# Fitting a nanobody to NEDD8

How can a binder cover a greasy patch while satisfying the polar groups around it? That is the problem posed by this site on the ubiquitin-like protein NEDD8, where hydrophobic strand residues lie beside loops offering charges, amides and exposed backbone. Every structure and binding outcome here is a computational prediction rather than a measurement.

Target sequence: MLIKVKTLTGKEIEIDIEPTDKVDRIKERVEEKEGIPPQQQRLIFSGKQMNDDKTAADYKVQGGSVLHLVLALRGGDSILTPCV

Starting nanobody: QVQLQESGGGLVQAGGSLTLSCAVSGLTSGLFLIGWFRQAPGKEREFVAAIEVYFGETYYTDSVKGRFTISRDNAKNTVFLQMNSLKPEDTAVYYCAAAKITLDMDYDRAGDYDYWGQGTQVTVSS

Co-folded model of the target and the binder:
């Protein structure tokens, strides 16, 4: 199924995944297209950070779903400063 | 320290509209949800709506979809809940809450929110 990954800059990339694919494999697909190592990626869907060991189906990801990609600091925190 | 301050509550007639505000200060680095919960007398606190601060994704409980709109004003550090077509069953104390987004959190679970305002009363008369 085709899904979209949207970056902080608003760039959207499409990746083809299966519902049984783990999140860490999704991050590998993102690395292939964007050059960002999986350990620097946080994927956000349905208001939560996705866990590497769970599958796309565990999060109810469907064809046309939009995942948000943010960059992680060492130790797992995001590099974002809140813009409020 | 994250701090939240609700305002805008009051008495309104059924079918009316009201806008709640949540002033947010002290957010640290990271992604946050700002949510609205409500609690009617004798009932448990229930989820109303949430917004993800950076990407602007919004989430609503089914009973308010199409009537309530959550939004934010980046320049004023404020989250709003626009409530239209109000019903007597919307009467409750409304709470603003904040959570840093973490692994596998649930945006509709009050226990996953770390910071809470003091609440503002909304009363909808028939």
């Amino acid at each position: 199924m085709l899904i979209k990954v949207k970056t902080l800059t608003g760039k959207e990339i499409e990746i083809d995944i299966e519902p049984t694919d783990k999140v860490d494999r999704i991050k590998e697909r993102v690395e292939e297209k964007e050059g960002i190592p999986p350990q620097q990626q946080r994927l956000i869907f349905s208001g939560k950070q996705m866990n590497d060991d769970k599958t796309a189906a565990d999060y109810k990801v469907q064809g046309g779903s939009v995942l948000h990609l943010v960059l992680a600091l060492r130790g797992g925190d995001s590099i974002l400063t809140p813009c409020v | 320290q994250v701090q939240l301050q609700e305002s805008g509550g009051g008495l309104v007639q059924a079918g009316g509209s009201l806008t709640l505000s949540c002033a947010v200060s002290g957010l640290t680095s990271g992604l946050f949800l700002i949510g609205w919960f409500r609690q009617a007398p004798g009932k448990e606190r229930e989820f109303v709506a949430a917004i993800e601060v950076y990407f602007g994704e919004t989430y609503y409980t089914d009973s308010v979809k199409g009537r309530f709109t959550i939004s934010r004003d980046n320049a004023k550090n404020t989250v709003f809940l626009q409530m239209n077509s109000l019903k007597p069953e919307d009467t409750a104390v409304y709470y603003c809450a904040a959570a840093k987004i973490t692994l596998d959190m649930d945006y509709d679970r009050a226990g996953d929110y770390d910071y809470w305002g003091q609440g503002t009363q909304v009363t909808v008369s028939s």

Numbering runs sequentially along each chain, without an antibody numbering scheme. Substitutions are all in the nanobody's binding loops, CDR1 to CDR3. Each trial is compared with the working design, the best one up to that point.

## Trial 1: D104N

Should D104N be considered a downgrade from the starting nanobody?

Result: Yes, a large predicted downgrade. In CDR3, D104 forms a salt bridge with target K54, and hydrogen bonds with target Y59 and the backbone of Q49. Asparagine keeps the shape but removes the charge, and no reliable pose emerges. The starting pose may depend on that charge pairing. D104 stays.

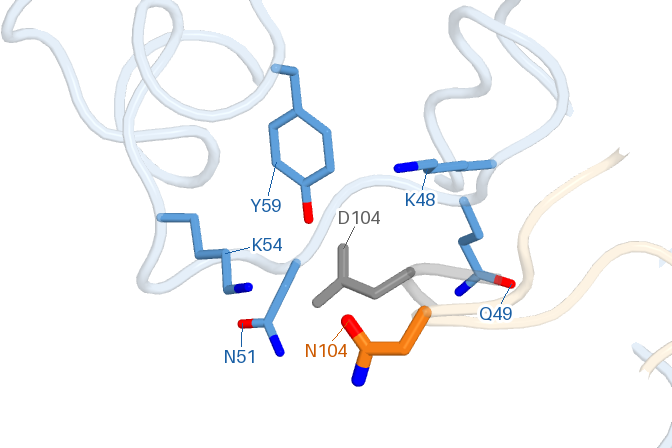
D104N near target Q49, K54 and Y59, with the old side chain gray, the new one orange and target residues blue. These views use one predicted model apiece and draw its polar contacts as dashes; the text counts only contacts that most of the models share.

## Trial 2: L33F/Y54R/Y59P/L103I

Does L33F/Y54R/Y59P/L103I help, hurt or leave binding alone?

Result: It hurts predicted binding badly. Originally, L33 in CDR1 grazes target G47, and L103 in CDR3 rests on target Q49 and N51. In CDR2, Y54 lies against target L8 and L80, while Y59 covers target S46 and G47, hydrogen bonding to the latter's backbone. The variant cannot be placed with confidence. Proline's constrained backbone or arginine's charge beside leucines could be responsible, but neither is tested alone.

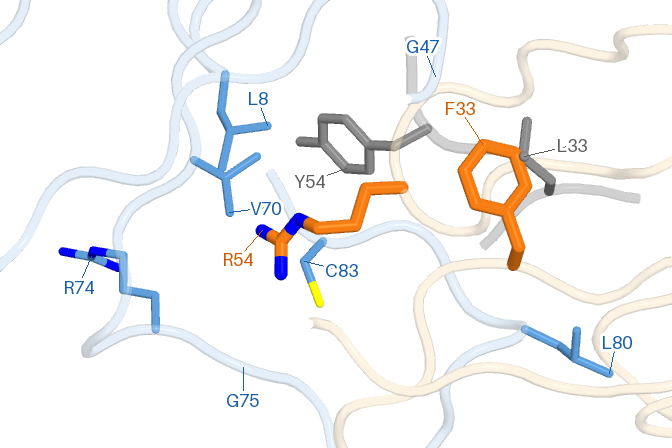
Y54R and L33F with target L8, G47 and L80.

## Trial 3: F32Y/Y54D/Y59W/L103E

Is F32Y/Y54D/Y59W/L103E expected to bind the target worse?

Result: No, better, and it becomes the working design. E103 keeps leucine's contact with target Q49 and N51 and adds a hydrogen bond to N51, a sensible match of carboxylate to amide. W59 still covers target S46 and G47, without tyrosine's hydrogen bond. D54 retains target L80 but releases L8, and Y32 in CDR1 loses phenylalanine's contact with target P82.

The pose also shifts. Binder F55 reaches target T7, binder G30 loses its backbone hydrogen bond to target L80, and binder D104 gives up both its backbone bond to target Q49 and its salt bridge with K54. That bridge is evidently dispensable in this arrangement. No single substitution can claim the gain.

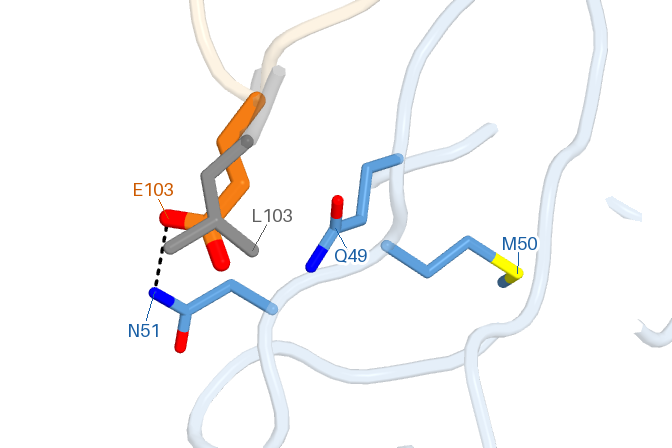
L103E beside target Q49, M50 and N51.

## Trial 4: E57N

How would E57N change the nanobody's engagement with the target?

Result: It sharply weakens predicted engagement and is rejected. E57 in CDR2 leans against target H68, whereas the asparagine variant finds no dependable pose. Glutamate's longer reach or its negative charge may suit the histidine, though this one contact hardly explains so large an effect.

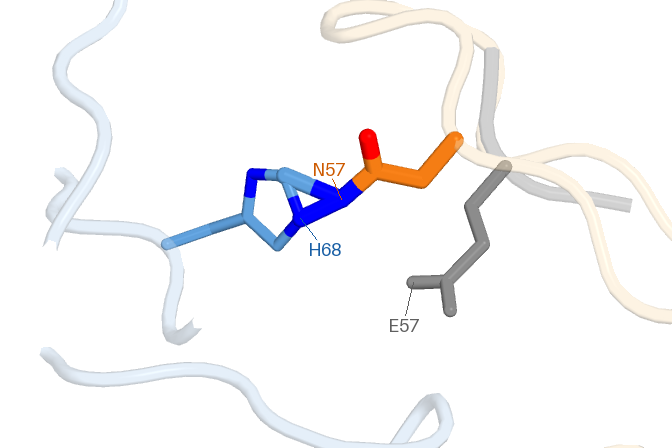
E57N next to target H68.

## Trial 5: I101W

Is I101W an improvement over the working design?

Result: No, it is predicted to be a long step backward. I101 in CDR3 nestles against target I44, G47 and K48, where the hydrophobic patch meets a loop. With tryptophan, the model settles on no convincing complex. The rigid double ring is probably too bulky for this spot, so isoleucine stays.

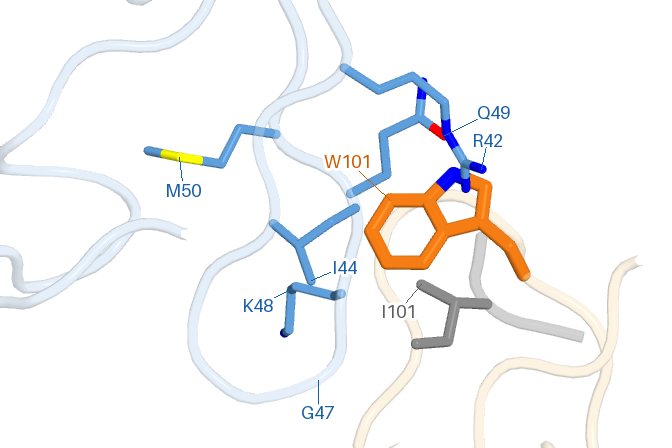
I101W laid onto the earlier design's pose, among target I44, G47 and K48.

## Trial 6: L33N

Would L33N help or hurt the interaction?

Result: It is predicted to help, and joins the working design. Leucine in CDR1 only brushes target G47, but asparagine hydrogen bonds to its backbone. Glycine leaves its backbone accessible, so a small polar partner plausibly suits it better than a hydrocarbon. Elsewhere, binder I101 gains contact with target Q49 and binder Y107 with target S46, while binder M105 loses a backbone hydrogen bond to target K48.

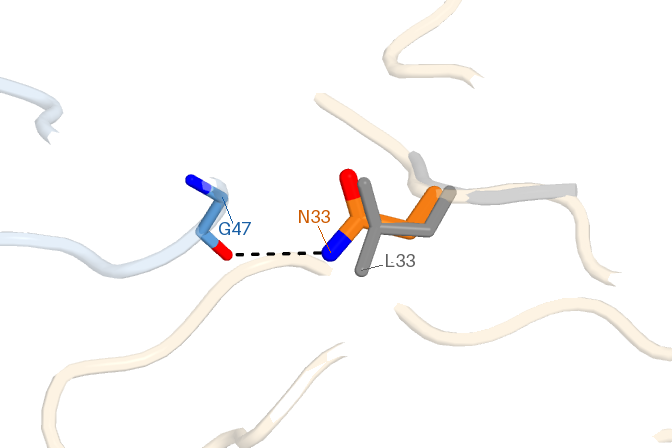
L33N beside target G47.

## Trial 7: V53T/F55Y/E103S/Y107L

Does V53T/F55Y/E103S/Y107L count as a downgrade?

Result: Yes, a severe one in the prediction, with no trustworthy pose. In CDR2, V53 touches target V84, and F55 sits among target T7, L8, H68 and V70. In CDR3, E103 bonds to target N51 and Y107 rests on target S46. Adding a hydroxyl to F55 in its largely nonpolar setting could be costly, but the other substitutions also alter contacting residues. None is kept.

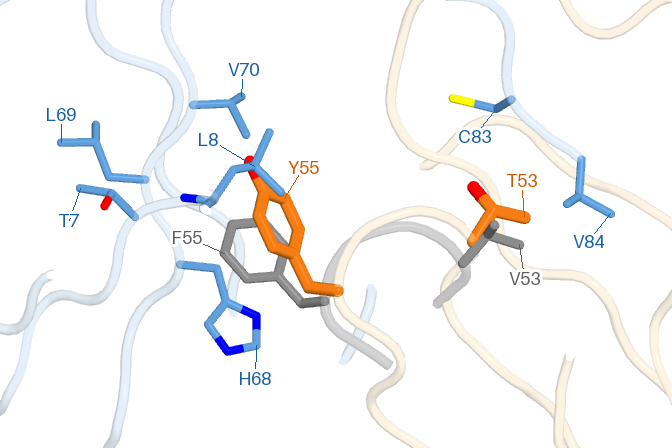
F55Y and V53T laid onto the earlier design's pose, with target L8, H68, V70 and V84.

## Trial 8: S29D/E103H

How does S29D/E103H rate: helpful, harmful or neutral?

Result: Harmful to predicted binding, so it is dropped. S29 in CDR1 skims target S78, L80 and T81, while aspartate skims only T81. H103 preserves glutamate's contacts, including the hydrogen bond to target N51, but binder I101 loses touch with target Q49. These small differences do not clearly explain the decline.

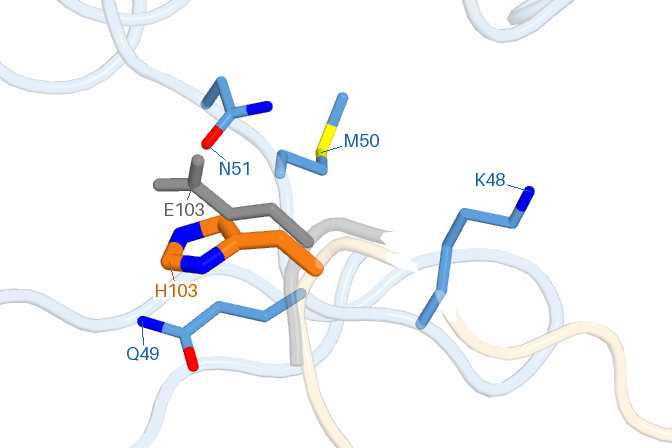
E103H with target Q49, M50 and N51.

## Trial 9: V53I/A99G

Do the predictions have V53I/A99G binding worse?

Result: No, better, and both substitutions enter the working design. V53 in CDR2 touches target V84, yet isoleucine has no lasting target contact. Neither alanine nor glycine at CDR3 position 99 has one either. The contacts therefore offer no explanation, although altered loop packing or flexibility is possible.

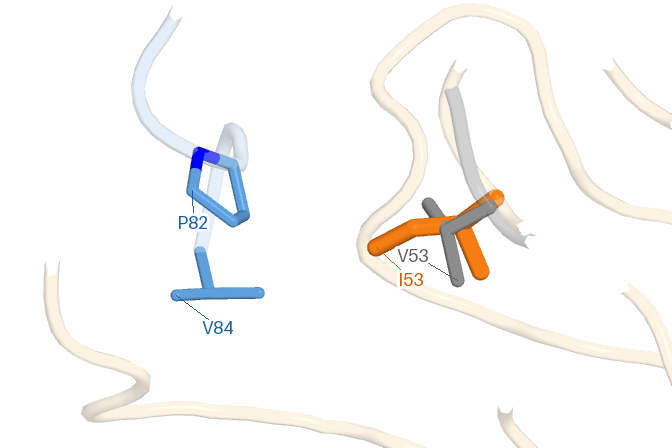
V53I with target P82 and V84.

## Trial 10: L27V/T102S/D106S/Y107Q

What would L27V/T102S/D106S/Y107Q do to engagement?

Result: It greatly weakens modelled engagement and is set aside. In CDR3, serine cannot replace D106's salt bridge and merely grazes target K48. Q107 makes only glancing contact with target S46, where tyrosine lay against it. S102 preserves threonine's backbone pairing with target Q49, and CDR1 position 27 has no stable contact before or after. The lost charge pair and aromatic contact are the likeliest causes.

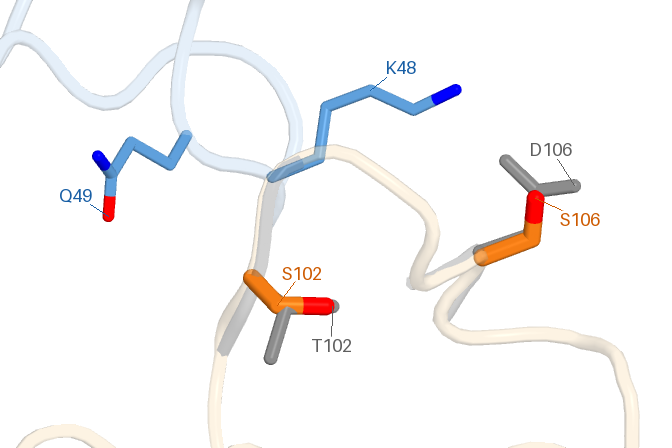
T102S and D106S beside target K48 and Q49.

## Trial 11: G30T/L31R/D54S/I101L

Does G30T/L31R/D54S/I101L improve on the working design?

Result: No, predicted binding falls a long way, and the set is discarded. L31 in CDR1 covers target I44 and V70, while arginine leaves I44 and lies against V70 and I79. L101 retains target I44 and G47, but loses isoleucine's contacts with K48 and Q49 and the backbone hydrogen bond to R42. Binder positions 30 and 54 make only faint contacts either way. A charge on the hydrophobic patch and a poorer fit at 101 may both contribute.

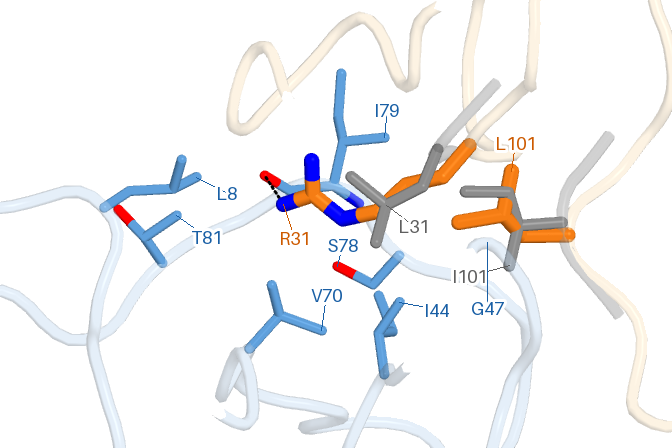
L31R and I101L with target I44, G47, V70 and I79.

## Trial 12: E57S/E103Q

Is E57S/E103Q a help or a hindrance?

Result: A hindrance, by the prediction, and both glutamates stay. Serine at 57 scarcely reaches target H68, against which glutamate rests. Q103 keeps the contacts with target Q49 and N51, hydrogen bond included. The visible loss is at H68, consistent with E57N, but both substitutions also remove negative charge.

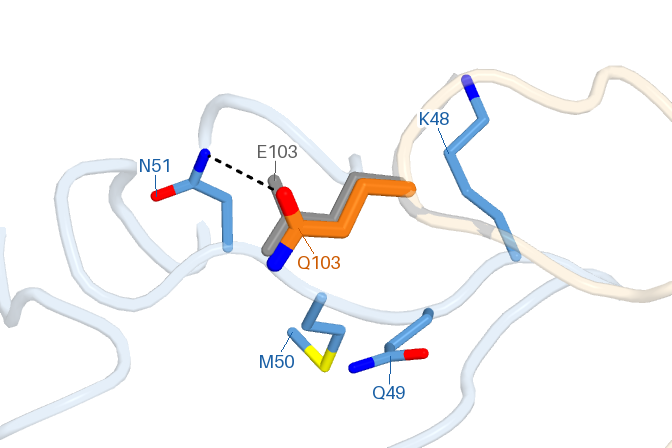
E103Q near target Q49 and N51.

## Trial 13: I53F/T102A

Would I53F/T102A be a step down from the working design?

Result: Yes, a steep predicted step down, so neither is adopted. CDR2 position 53 has no persistent target contact with either side chain, and A102 in CDR3 keeps the backbone pairing with target Q49. These contacts leave the drop unexplained. Threonine's branched side chain might steady the loop, or phenylalanine might crowd its neighbors.

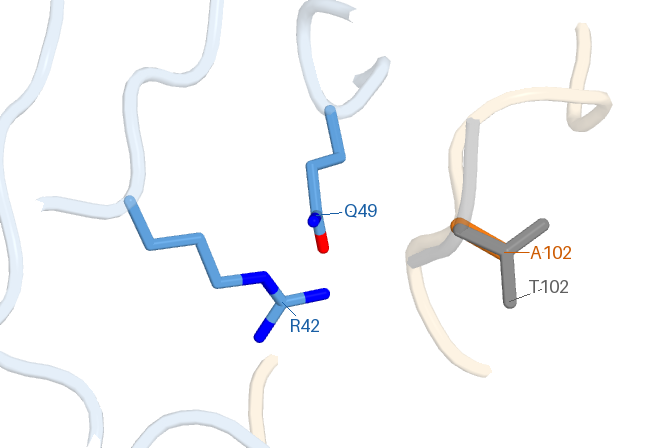
T102A with target R42 and Q49.

## Trial 14: I53T/F55W/E103D/Y107A

Is I53T/F55W/E103D/Y107A helpful, harmful or neutral?

Result: Very harmful to predicted binding, leaving no credible pose. Tryptophan enlarges the ring that fits among target T7, L8, H68 and V70. Aspartate shortens the reach toward target N51, alanine removes the ring beside target S46, and threonine makes the noncontacting position 53 polar. Any of these could matter, and the working design is unchanged.

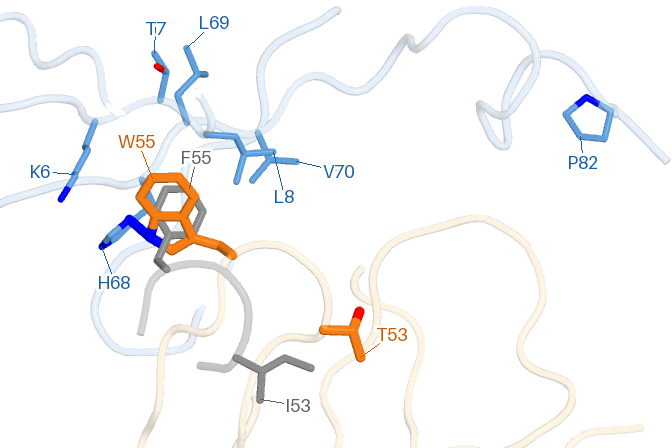
F55W and I53T with target T7, L8, H68 and V70.

## Trial 15: W59F/E103M

Is W59F/E103M likely to bind less well?

Result: Yes, predicted binding is worse, and the pair is declined. F59 in CDR2 still covers target S46 and G47, with a smaller ring than tryptophan's. M103 in CDR3 lies against target Q49 and N51 but loses the hydrogen bond to N51. Reduced coverage and the missing polar contact are both plausible costs.

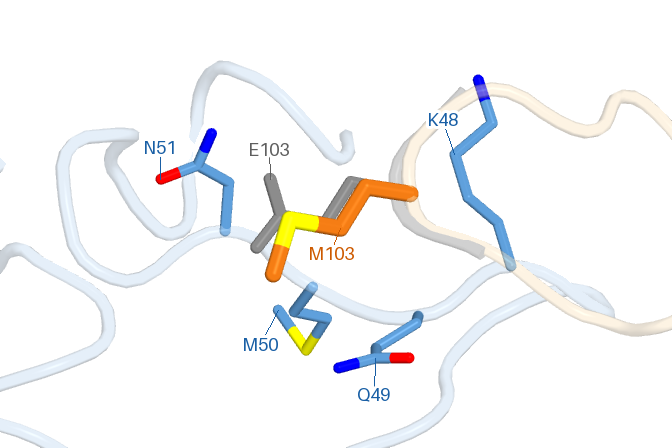
E103M beside target Q49 and N51.

## Trial 16: L27S/T102V

How does L27S/T102V affect engagement?

Result: Predicted engagement is much weaker, with no well-defined pose, so both are rejected. L27 in CDR1 has no steady hold on the target, and T102 in CDR3 pairs with target Q49 through its backbone. Valine retains threonine's branching, so branching alone does not rescue this variant. The lost hydroxyl, or lost leucine packing within the nanobody, may unsettle a loop.

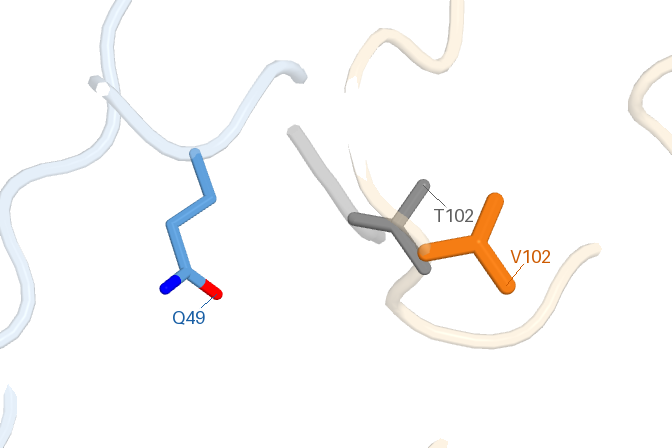
T102V laid onto the earlier design's pose, next to target Q49.

## Trial 17: E103S/D106Q

Is E103S/D106Q an advance on the working design?

Result: No, it is a predicted step backward and is not kept. In CDR3, S103 still hydrogen bonds to target N51 but lacks glutamate's broader contact with Q49 and N51. Neutral Q106 exchanges the salt bridge with target K48 for a light touch. As with D106S, losing that bridge accompanies a decline, though neither trial isolates it.

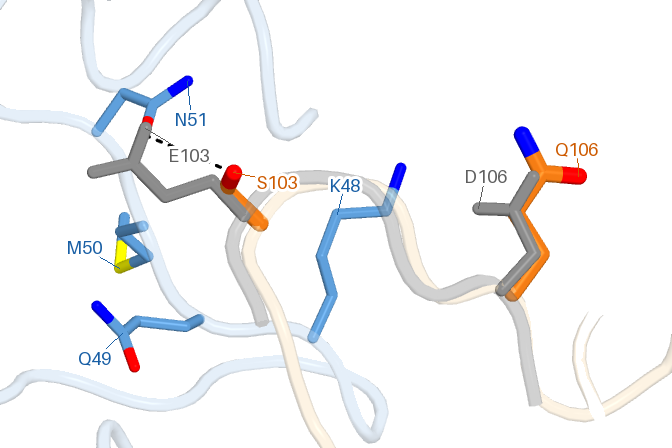
E103S and D106Q with target K48, Q49 and N51.

## The final design

The best design overall comes from trial 9 and carries F32Y/L33N/V53I/Y54D/Y59W/A99G/L103E. It is predicted to bind far better than the starting nanobody, with a confidently modelled interface.

Final nanobody: QVQLQESGGGLVQAGGSLTLSCAVSGLTSGLYNIGWFRQAPGKEREFVAAIEIDFGETWYTDSVKGRFTISRDNAKNTVFLQMNSLKPEDTAVYYCAAGKITEDMDYDRAGDYDYWGQGTQVTVSS

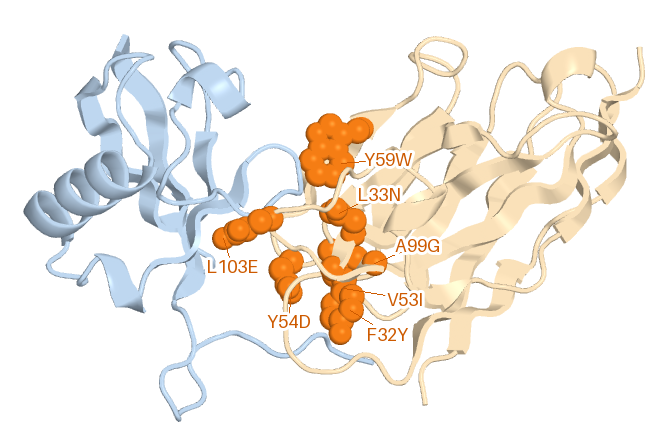
The final complex, with NEDD8 pale blue, the nanobody pale orange and side chains that differ from the start as orange spheres.

## What NEDD8 wants from a binder

The predictions favor closely fitting hydrophobic side chains over the target's L8, I44 and V70 patch, supplied by binder L31, F55 and I101. Around target S46 and G47, they favor the aromatic rings of binder W59 and Y107, with a small amide at binder position 33 bonding to the glycine backbone.

At the polar rim, they favor acidic binder residues: E57 against target H68, D106 paired with target K48, and E103 bonded to target N51. Binder I101 and T102 add backbone hydrogen bonds to target R42 and Q49, respectively.

Single substitutions argue against tryptophan at binder position 101, asparagine at 57 and, in the starting pose, neutralizing D104. Combined substitutions suggest, less firmly, avoiding charge at 31, larger or more polar rings at 55, loss of the acid at 106 and replacement of T102.